Scientist: The target is a class I SAM-dependent methyltransferase from Cyanophyceae.

Target sequence: MSILDLGCGNGSFSHIIAQAGYEVTGVDDSPSGIKFAQQTYSNCQFIQESIYDISPEKLGKKFDIIVAIDVIEHLFYPKELAKVAKKCLNSDGYLIVTTPYHGYWKNLALSIMGKWDQHLTVLWDGGHIKFFSIATLTELLKSQGFSNINFKFAGRLPFLWKDMICYSHI

Starting minibinder sequence: MDDLLDFLEAYGDENEPEFIEFAILYLIERASSERYSPEQRERLKDVIRKFARKKGFEELIKFLDQ

Co-folded model of the target and the binder:
Amino acid sequence: MSILDLGCGNGSFSHIIAQAGYEVTGVDDSPSGIKFAQQTYSNCQFIQESIYDISPEKLGKKFDIIVAIDVIEHLFYPKELAKVAKKCLNSDGYLIVTTPYHGYWKNLALSIMGKWDQHLTVLWDGGHIKFFSIATLTELLKSQGFSNINFKFAGRLPFLWKDMICYSHI
Amino acid sequence: MDDLLDFLEAYGDENEPEFIEFAILYLIERASSERYSPEQRERLKDVIRKFARKKGFEELIKFLDQ
């Protein structure tokens, strides 16, 4: 089975997936991250490219699984992530997206606790600029032709979760 | 550390092999994080080992010691 690691950074997760027996391609637009990954890990293919510019033709293949871990919250054009994933997935393939969770009660708690300044990452160049809820991530994925959308959440208190993990199929 | 333990708990009732495998591989990568003390890292590894055995993914445990 083949996996595309979108936003692979320095390649550490790609390497672990490849050790588990998957054929892995990592893509990231960071020159230093890709250089490190290529020099450090020989069991994966790493390509320096913007996620906005990849295609099955450039990658030379489609993939059974695409993972995008903590990527979508940084994108000006998050719909393009879903479009690229759909183009690059084999039939019966699926996409895993992870991103911070947002919802009514979580956002109210952030307000009461005075935590918005830390949460919004305004002093971090390249920080979080999109704040997805279950509804908005679901709508984005459905609008691009994904179905069978399932969520897992990290956090013990319902509706105050820290992160969500979204599985979806084409 | 508590975030990663909560992450694993979210998969406690999960039965889909690919979702379980993703969770285990993700946690294996996170266990090598610089932010953990040696004691925290070993505790996290022990929790991952127990989960992997319980879910039938014992073959992945060998990657915790790299």

Colleague: All structures and outcomes here are computed predictions, and real binding may differ.

Scientist: What does D6Q+A10L do in the binder's first helix?

Colleague: It is predicted to bind worse than the starting design. Binder D6 originally rests against target G155 and forms a salt bridge with target R156, while binder A10 only grazes target K152 and F153. Glutamine removes the charge and leucine adds bulk, but the variant cannot be placed reliably on the target, so the cause is uncertain.

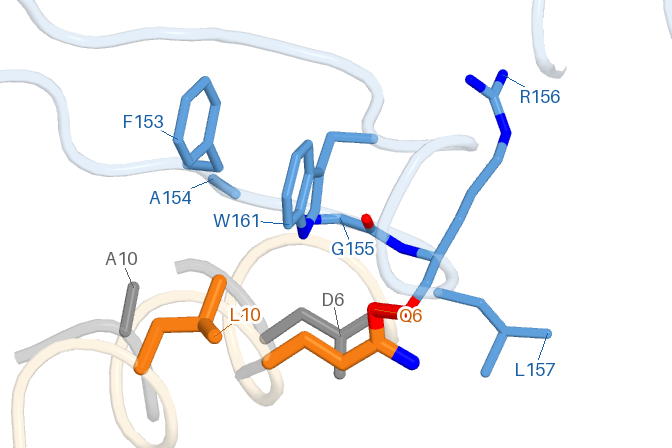
D6Q+A10L near target F153, G155 and R156, with old side chains gray, new ones orange and target residues blue. Only one of the repeated predictions is pictured each time, with dashes for its possible hydrogen bonds; the text follows the consensus of the predictions, so the two can differ.

Scientist: What about F19K+L25S+Y26H in the second helix?

Colleague: Predicted binding is reduced. In the starting design, binder F19 lies against target Y167, binder L25 against target I16 and A20, and binder Y26 against target F13 and I69. No dependable pose emerges for the variant, though more polar side chains plausibly cover this hydrophobic surface poorly.

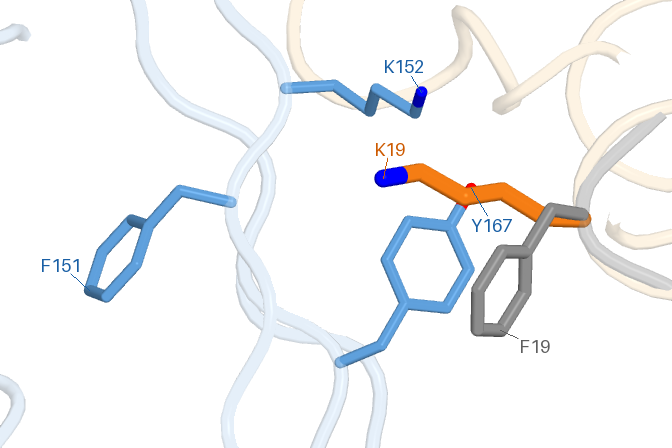
F19K, overlaid on the earlier design's pose, near target F151, K152 and Y167.

Scientist: And F19D+L25Q, at two of the same positions?

Colleague: That gives a large predicted loss, with no trustworthy pose. Both mutations put polar groups where hydrophobic side chains meet the target. Taking aspartate's charge out of water is especially costly, which may contribute, but its effect cannot be separated from the glutamine's.

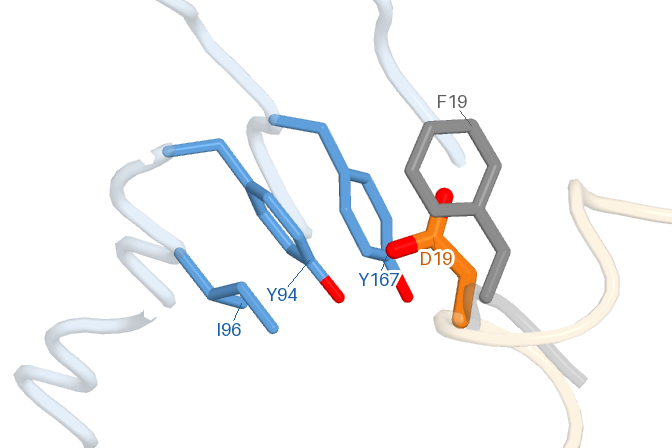
F19D, overlaid on the earlier design's pose, near target Y94, I96 and Y167.

Scientist: How does F19V+Y26W fare?

Colleague: It is computed to be unfavorable. Valine has less reach toward target Y167, and tryptophan needs more room beside target F13 and I69. The new contacts are unresolved, but I infer that hydrophobic character alone is not enough.

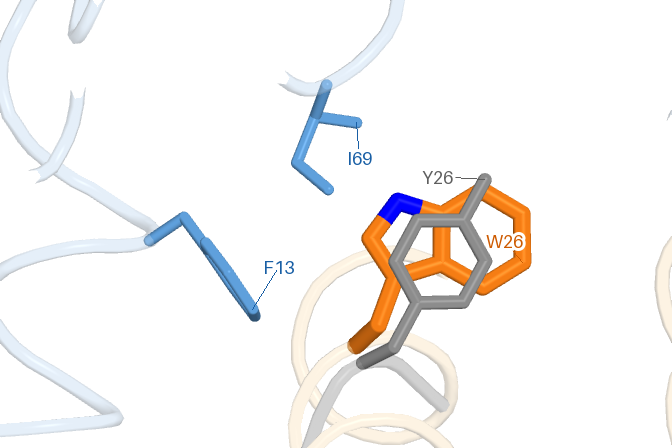
Y26W beside target F13 and I69.

Scientist: What happens with Y11S+F63S+Q66T?

Colleague: This variant is predicted to bind worse. Binder Y11, in the first helix, touches target K152 and hydrogen-bonds to target Y167. Binder F63, in the fourth helix, covers target Q19 and A20, and the binder's terminal Q66 hydrogen-bonds to that same Q19. Shorter polar side chains may give up contact at both sites, although the variant's placement is uncertain.

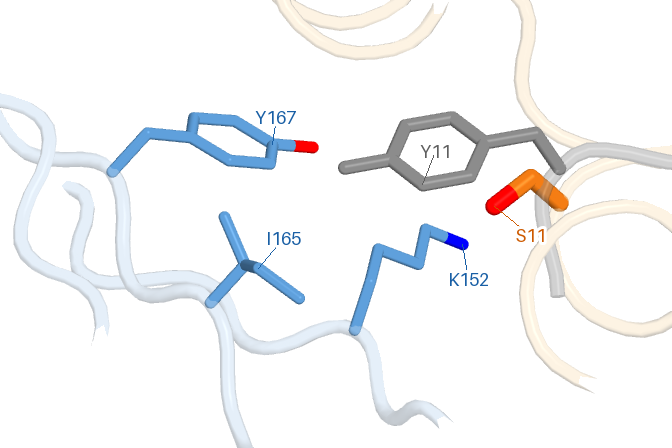
Y11S near target K152, I165 and Y167.

Scientist: And F19V+E29Q in the second helix?

Colleague: Predicted binding is reduced. Binder E29 hydrogen-bonds to target S12 and lies along target F13 and I16. Glutamine keeps roughly that shape without the charge, but there is no reliable pose to inspect. Both variants containing F19V lose ground, which makes it a suspect without isolating it.

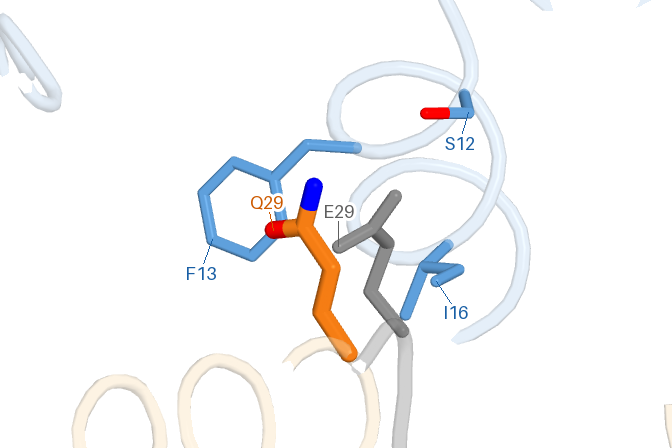
E29Q beside target S12, F13 and I16.

Scientist: What does D6A+F63L do?

Colleague: Predicted binding is essentially unchanged, so the starting design remains the current lead. Binder A6 still touches target G155 but loses the salt bridge to target R156, suggesting that this bridge is dispensable. Binder L63 covers target Q19 and A20 as phenylalanine does. Elsewhere, binder F19 gains target K152, and binder Y11 loses target Y167.

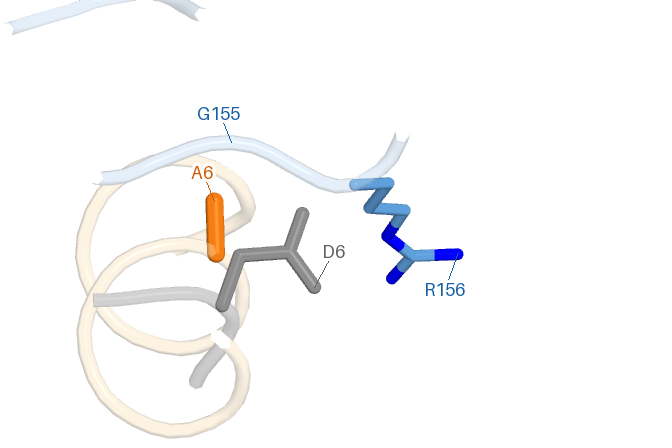
D6A beside target G155 and R156.

Scientist: How about D3E+Y11F+E21R+F63L?

Colleague: It is predicted to bind better and becomes the current lead. Binder E3 keeps the first helix's salt bridge to target K162, and binder L63 keeps its position's contacts. Binder F11 stays against target K152 but loses target Y167. In the second helix, binder R21 retains the hydrogen bond to target Y22 and adds one to the backbone of target A20. Binder D13 also pairs with target K152, and binder E18 reaches target M1 and Y22. These additions may explain the gain, but no single mutation can take the credit.

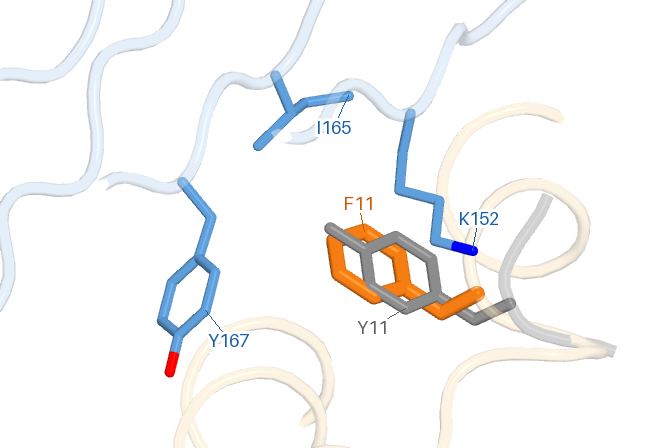
Y11F near target K152, I165 and Y167.

Scientist: From there, what does L25W+Y26S do?

Colleague: It is predicted to bind far worse. Binder L25 sits among target I16, A20 and Y22, where tryptophan may be too bulky. Serine removes the binder ring that covers target F13 and I69. With no credible pose, crowding and lost packing are both only inferences.

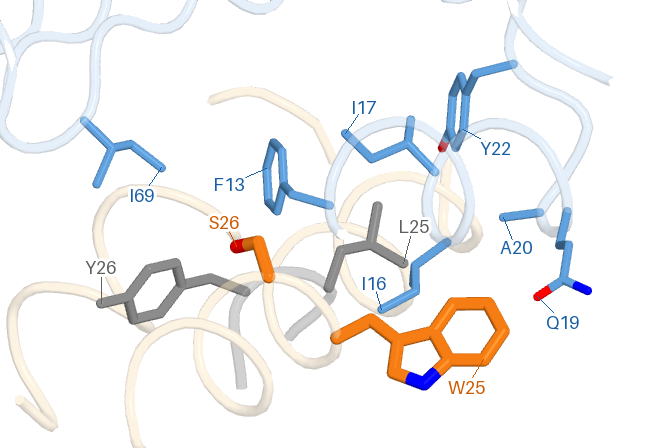
L25W+Y26S near target F13, I16, A20, Y22 and I69.

Scientist: And F7I+L63I, in the first and fourth helices?

Colleague: That is a predicted gain, and both mutations carry forward. Binder I7 touches target A154 and I165, whereas F7 in the previous lead reaches only the latter. Binder I63 still covers target Q19 and A20. Binder D6 adds a hydrogen bond to the backbone of target G155, although binder E3 now approaches the like charge of target D163. Isoleucine's branched shape may fit one or both sites better.

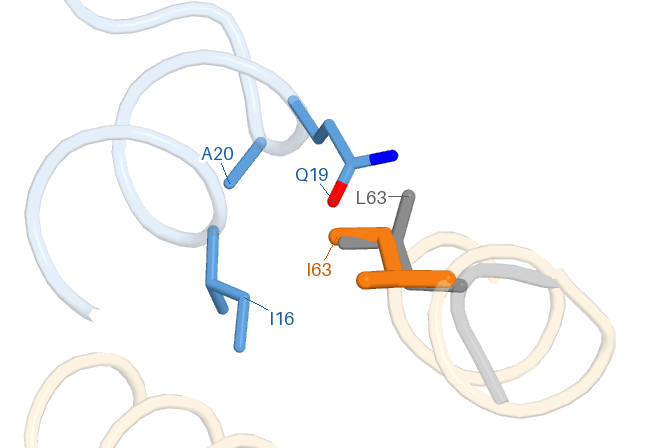
L63I beside target I16, Q19 and A20.

Scientist: What comes of E3W+E18L?

Colleague: Predicted binding is reduced. Binder W3 lies against target A154, K162 and D163, relieving the charge repulsion but sacrificing the salt bridge. In the second helix, binder L18 keeps target I65 and Y94 but loses target M1 and the hydrogen bond to target Y22. Binder F19 also shifts from target K152 and I165 toward Y94. The lost interactions may outweigh the new packing.

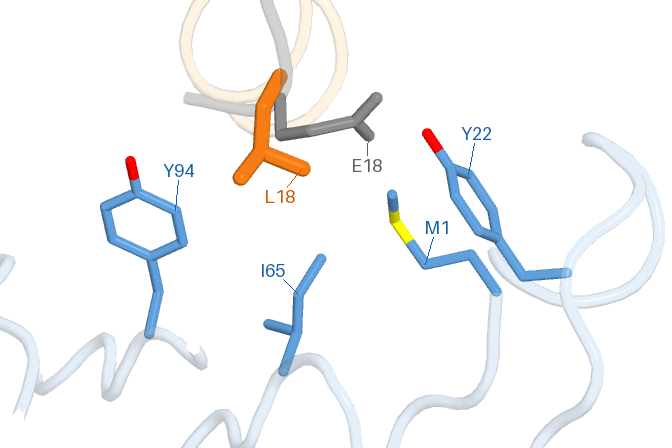
E18L near target M1, Y22, I65 and Y94.

Scientist: What about G12K+E59D, in the first and fourth helices?

Colleague: The pair is computed to be favorable and joins the current lead. Neither position makes a consistent target contact before or after. Elsewhere, binder D13 loses its salt bridge to target K152, binder E18 leaves target Y94, and binder R21 loses its hydrogen bond to target A20. The contacts do not explain this gain.

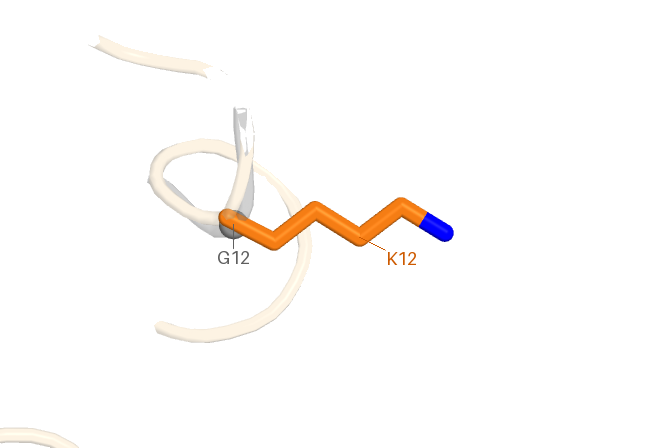
G12K, with no target residue close enough to draw.

Scientist: How does F19P+F22L fare in the second helix?

Colleague: Predicted binding is about the same, so the current lead stays. Binder F19 touches target I96, K152, I165 and Y167, while proline meets only target Y94. At binder position 22, leucine trades target F13, V67, I69 and I96 for target I3, I17 and I65. Proline is often tolerated near a helix's beginning, and the leucine may compensate for lost packing. At least in this combination, neither ring appears essential.

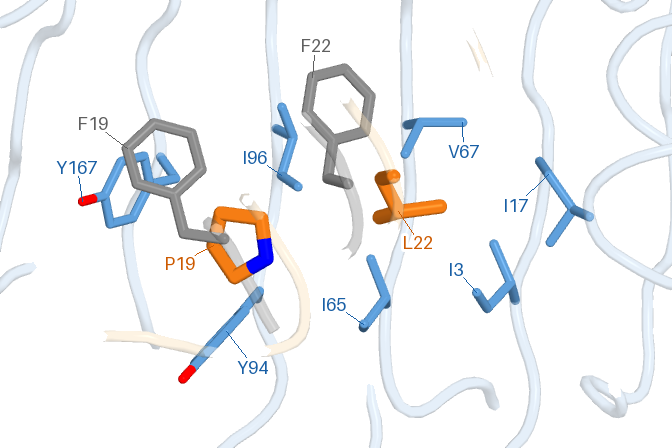
F19P+F22L near target I3, I17, I65, Y94 and Y167.

Scientist: And F11M+E14R+E18L+F19I?

Colleague: That brings a predicted loss. Binder E14, in the loop after the first helix, forms a salt bridge with target K152. Arginine puts a positive charge there instead, a plausible penalty despite its new hydrogen bond to target Y167. Binder M11 keeps target K152, but binder L18 gives up target M1 and Y22 while gaining Y94, and binder I19 loses target I165. The blame may therefore be shared.

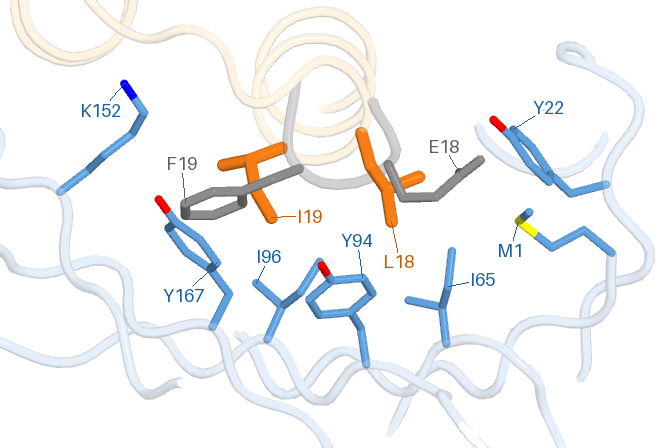
E18L+F19I near target M1, Y22, I65, Y94, I96 and Y167.

Scientist: What does E18I+F22L+A31V do, all in the second helix?

Colleague: Predicted binding is improved, making this the current lead. Binder I18 lacks glutamate's hydrogen bond but nestles against target M1, Y22 and I65, whereas leucine there misses the first two in both its variants. Binder L22 moves onto target I17 and I65, and binder V31 has no stable target contact. A better hydrophobic fit around target I65 is a reasonable explanation, though the individual contributions are unknown.

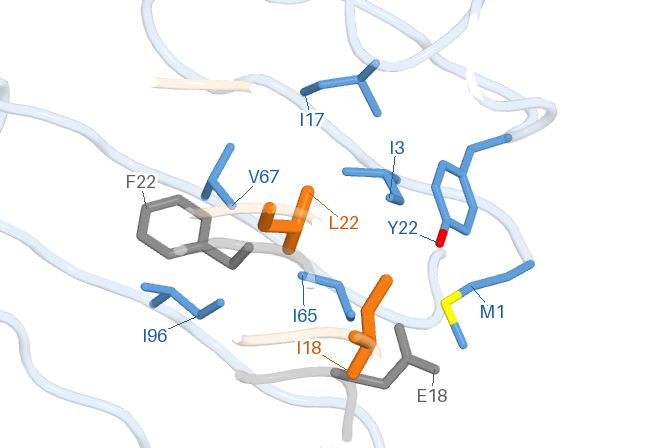
E18I+F22L near target M1, I17, Y22 and I65.

Scientist: What about E14D+L60S+Q66R?

Colleague: It is computed to be strongly unfavorable. Binder D14 keeps the salt bridge to target K152, while binder R66 loses the hydrogen bond to target Q19. Binder L60, in the fourth helix, only brushes target A20, and serine makes no lasting contact. These modest changes hardly explain so large a loss. The leucine might support the binder's own fold, but that is conjecture.

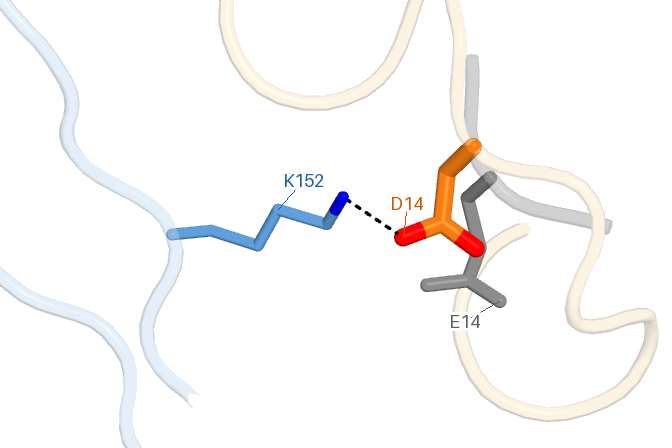
E14D beside target K152.

Scientist: And F11Y+E14D+I18N?

Colleague: This variant is predicted to bind worse. In the current lead, binder F11 touches target K152, I165 and Y167, while tyrosine keeps only I165. Binder N18 retains isoleucine's neighbors and hydrogen-bonds to target Y22, which may not repay the cost of burying a polar group. Binder D14 again keeps its salt bridge, yet it appears in two losing variants, so it may not be harmless.

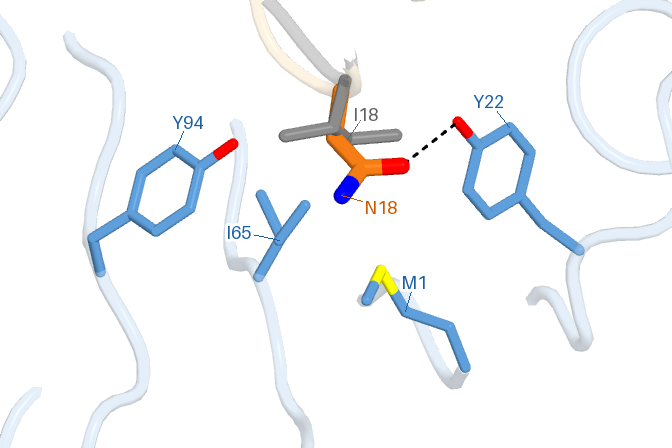
I18N near target M1, Y22, I65 and Y94.

Scientist: Which design is best overall?

Colleague: The one carrying D3E+F7I+Y11F+G12K+E18I+E21R+F22L+A31V+E59D+F63I. It is predicted to bind far better than the starting design, and its interface is modelled with confidence.

Final sequence: MDELLDILEAFKDENEPIFIRLAILYLIERVSSERYSPEQRERLKDVIRKFARKKGFEDLIKILDQ

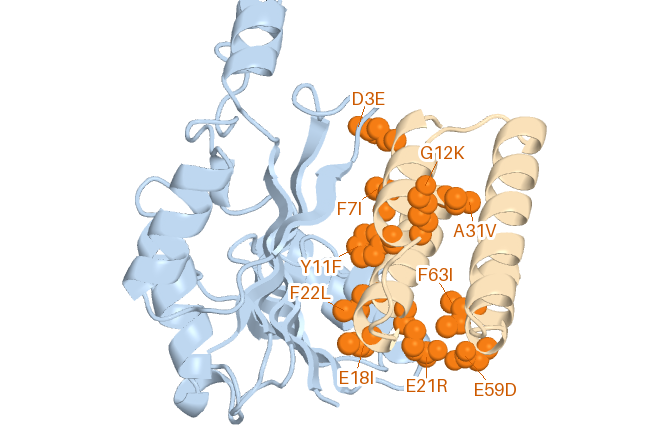
The final complex, with the target pale blue, the binder pale orange and side chains that differ from the start as orange spheres.

Scientist: So what does this target want from a binder?

Colleague: The predictions favor a hydrophobic face along the binder's second helix. Binder I18 and L22 gather around target I65, and binder F19 meets target Y94, I96 and Y167. Binder L25 covers target I16 and A20, while the ring of binder Y26 covers target F13 and I69. Long polar side chains flank this face, with binder R21 hydrogen-bonding to target Y22 and binder E29 to target S12.

Outside that helix, the favored design has binder F11 against target K152, I165 and Y167, and acidic binder E14 paired with that lysine. Isoleucine serves at binder positions 7 and 63, and binder Q66 hydrogen-bonds to target Q19.

The predictions disfavor combinations that put a charge at binder position 19, polar or very bulky residues at 25, replacements for the tyrosine at 26, a positive charge at 14, or serine at 11, 60 or 63. Shape seems to matter too, since isoleucine at binder position 18 accompanies a gain and leucine accompanies losses. Because every variant combines mutations, each of these preferences remains an inference.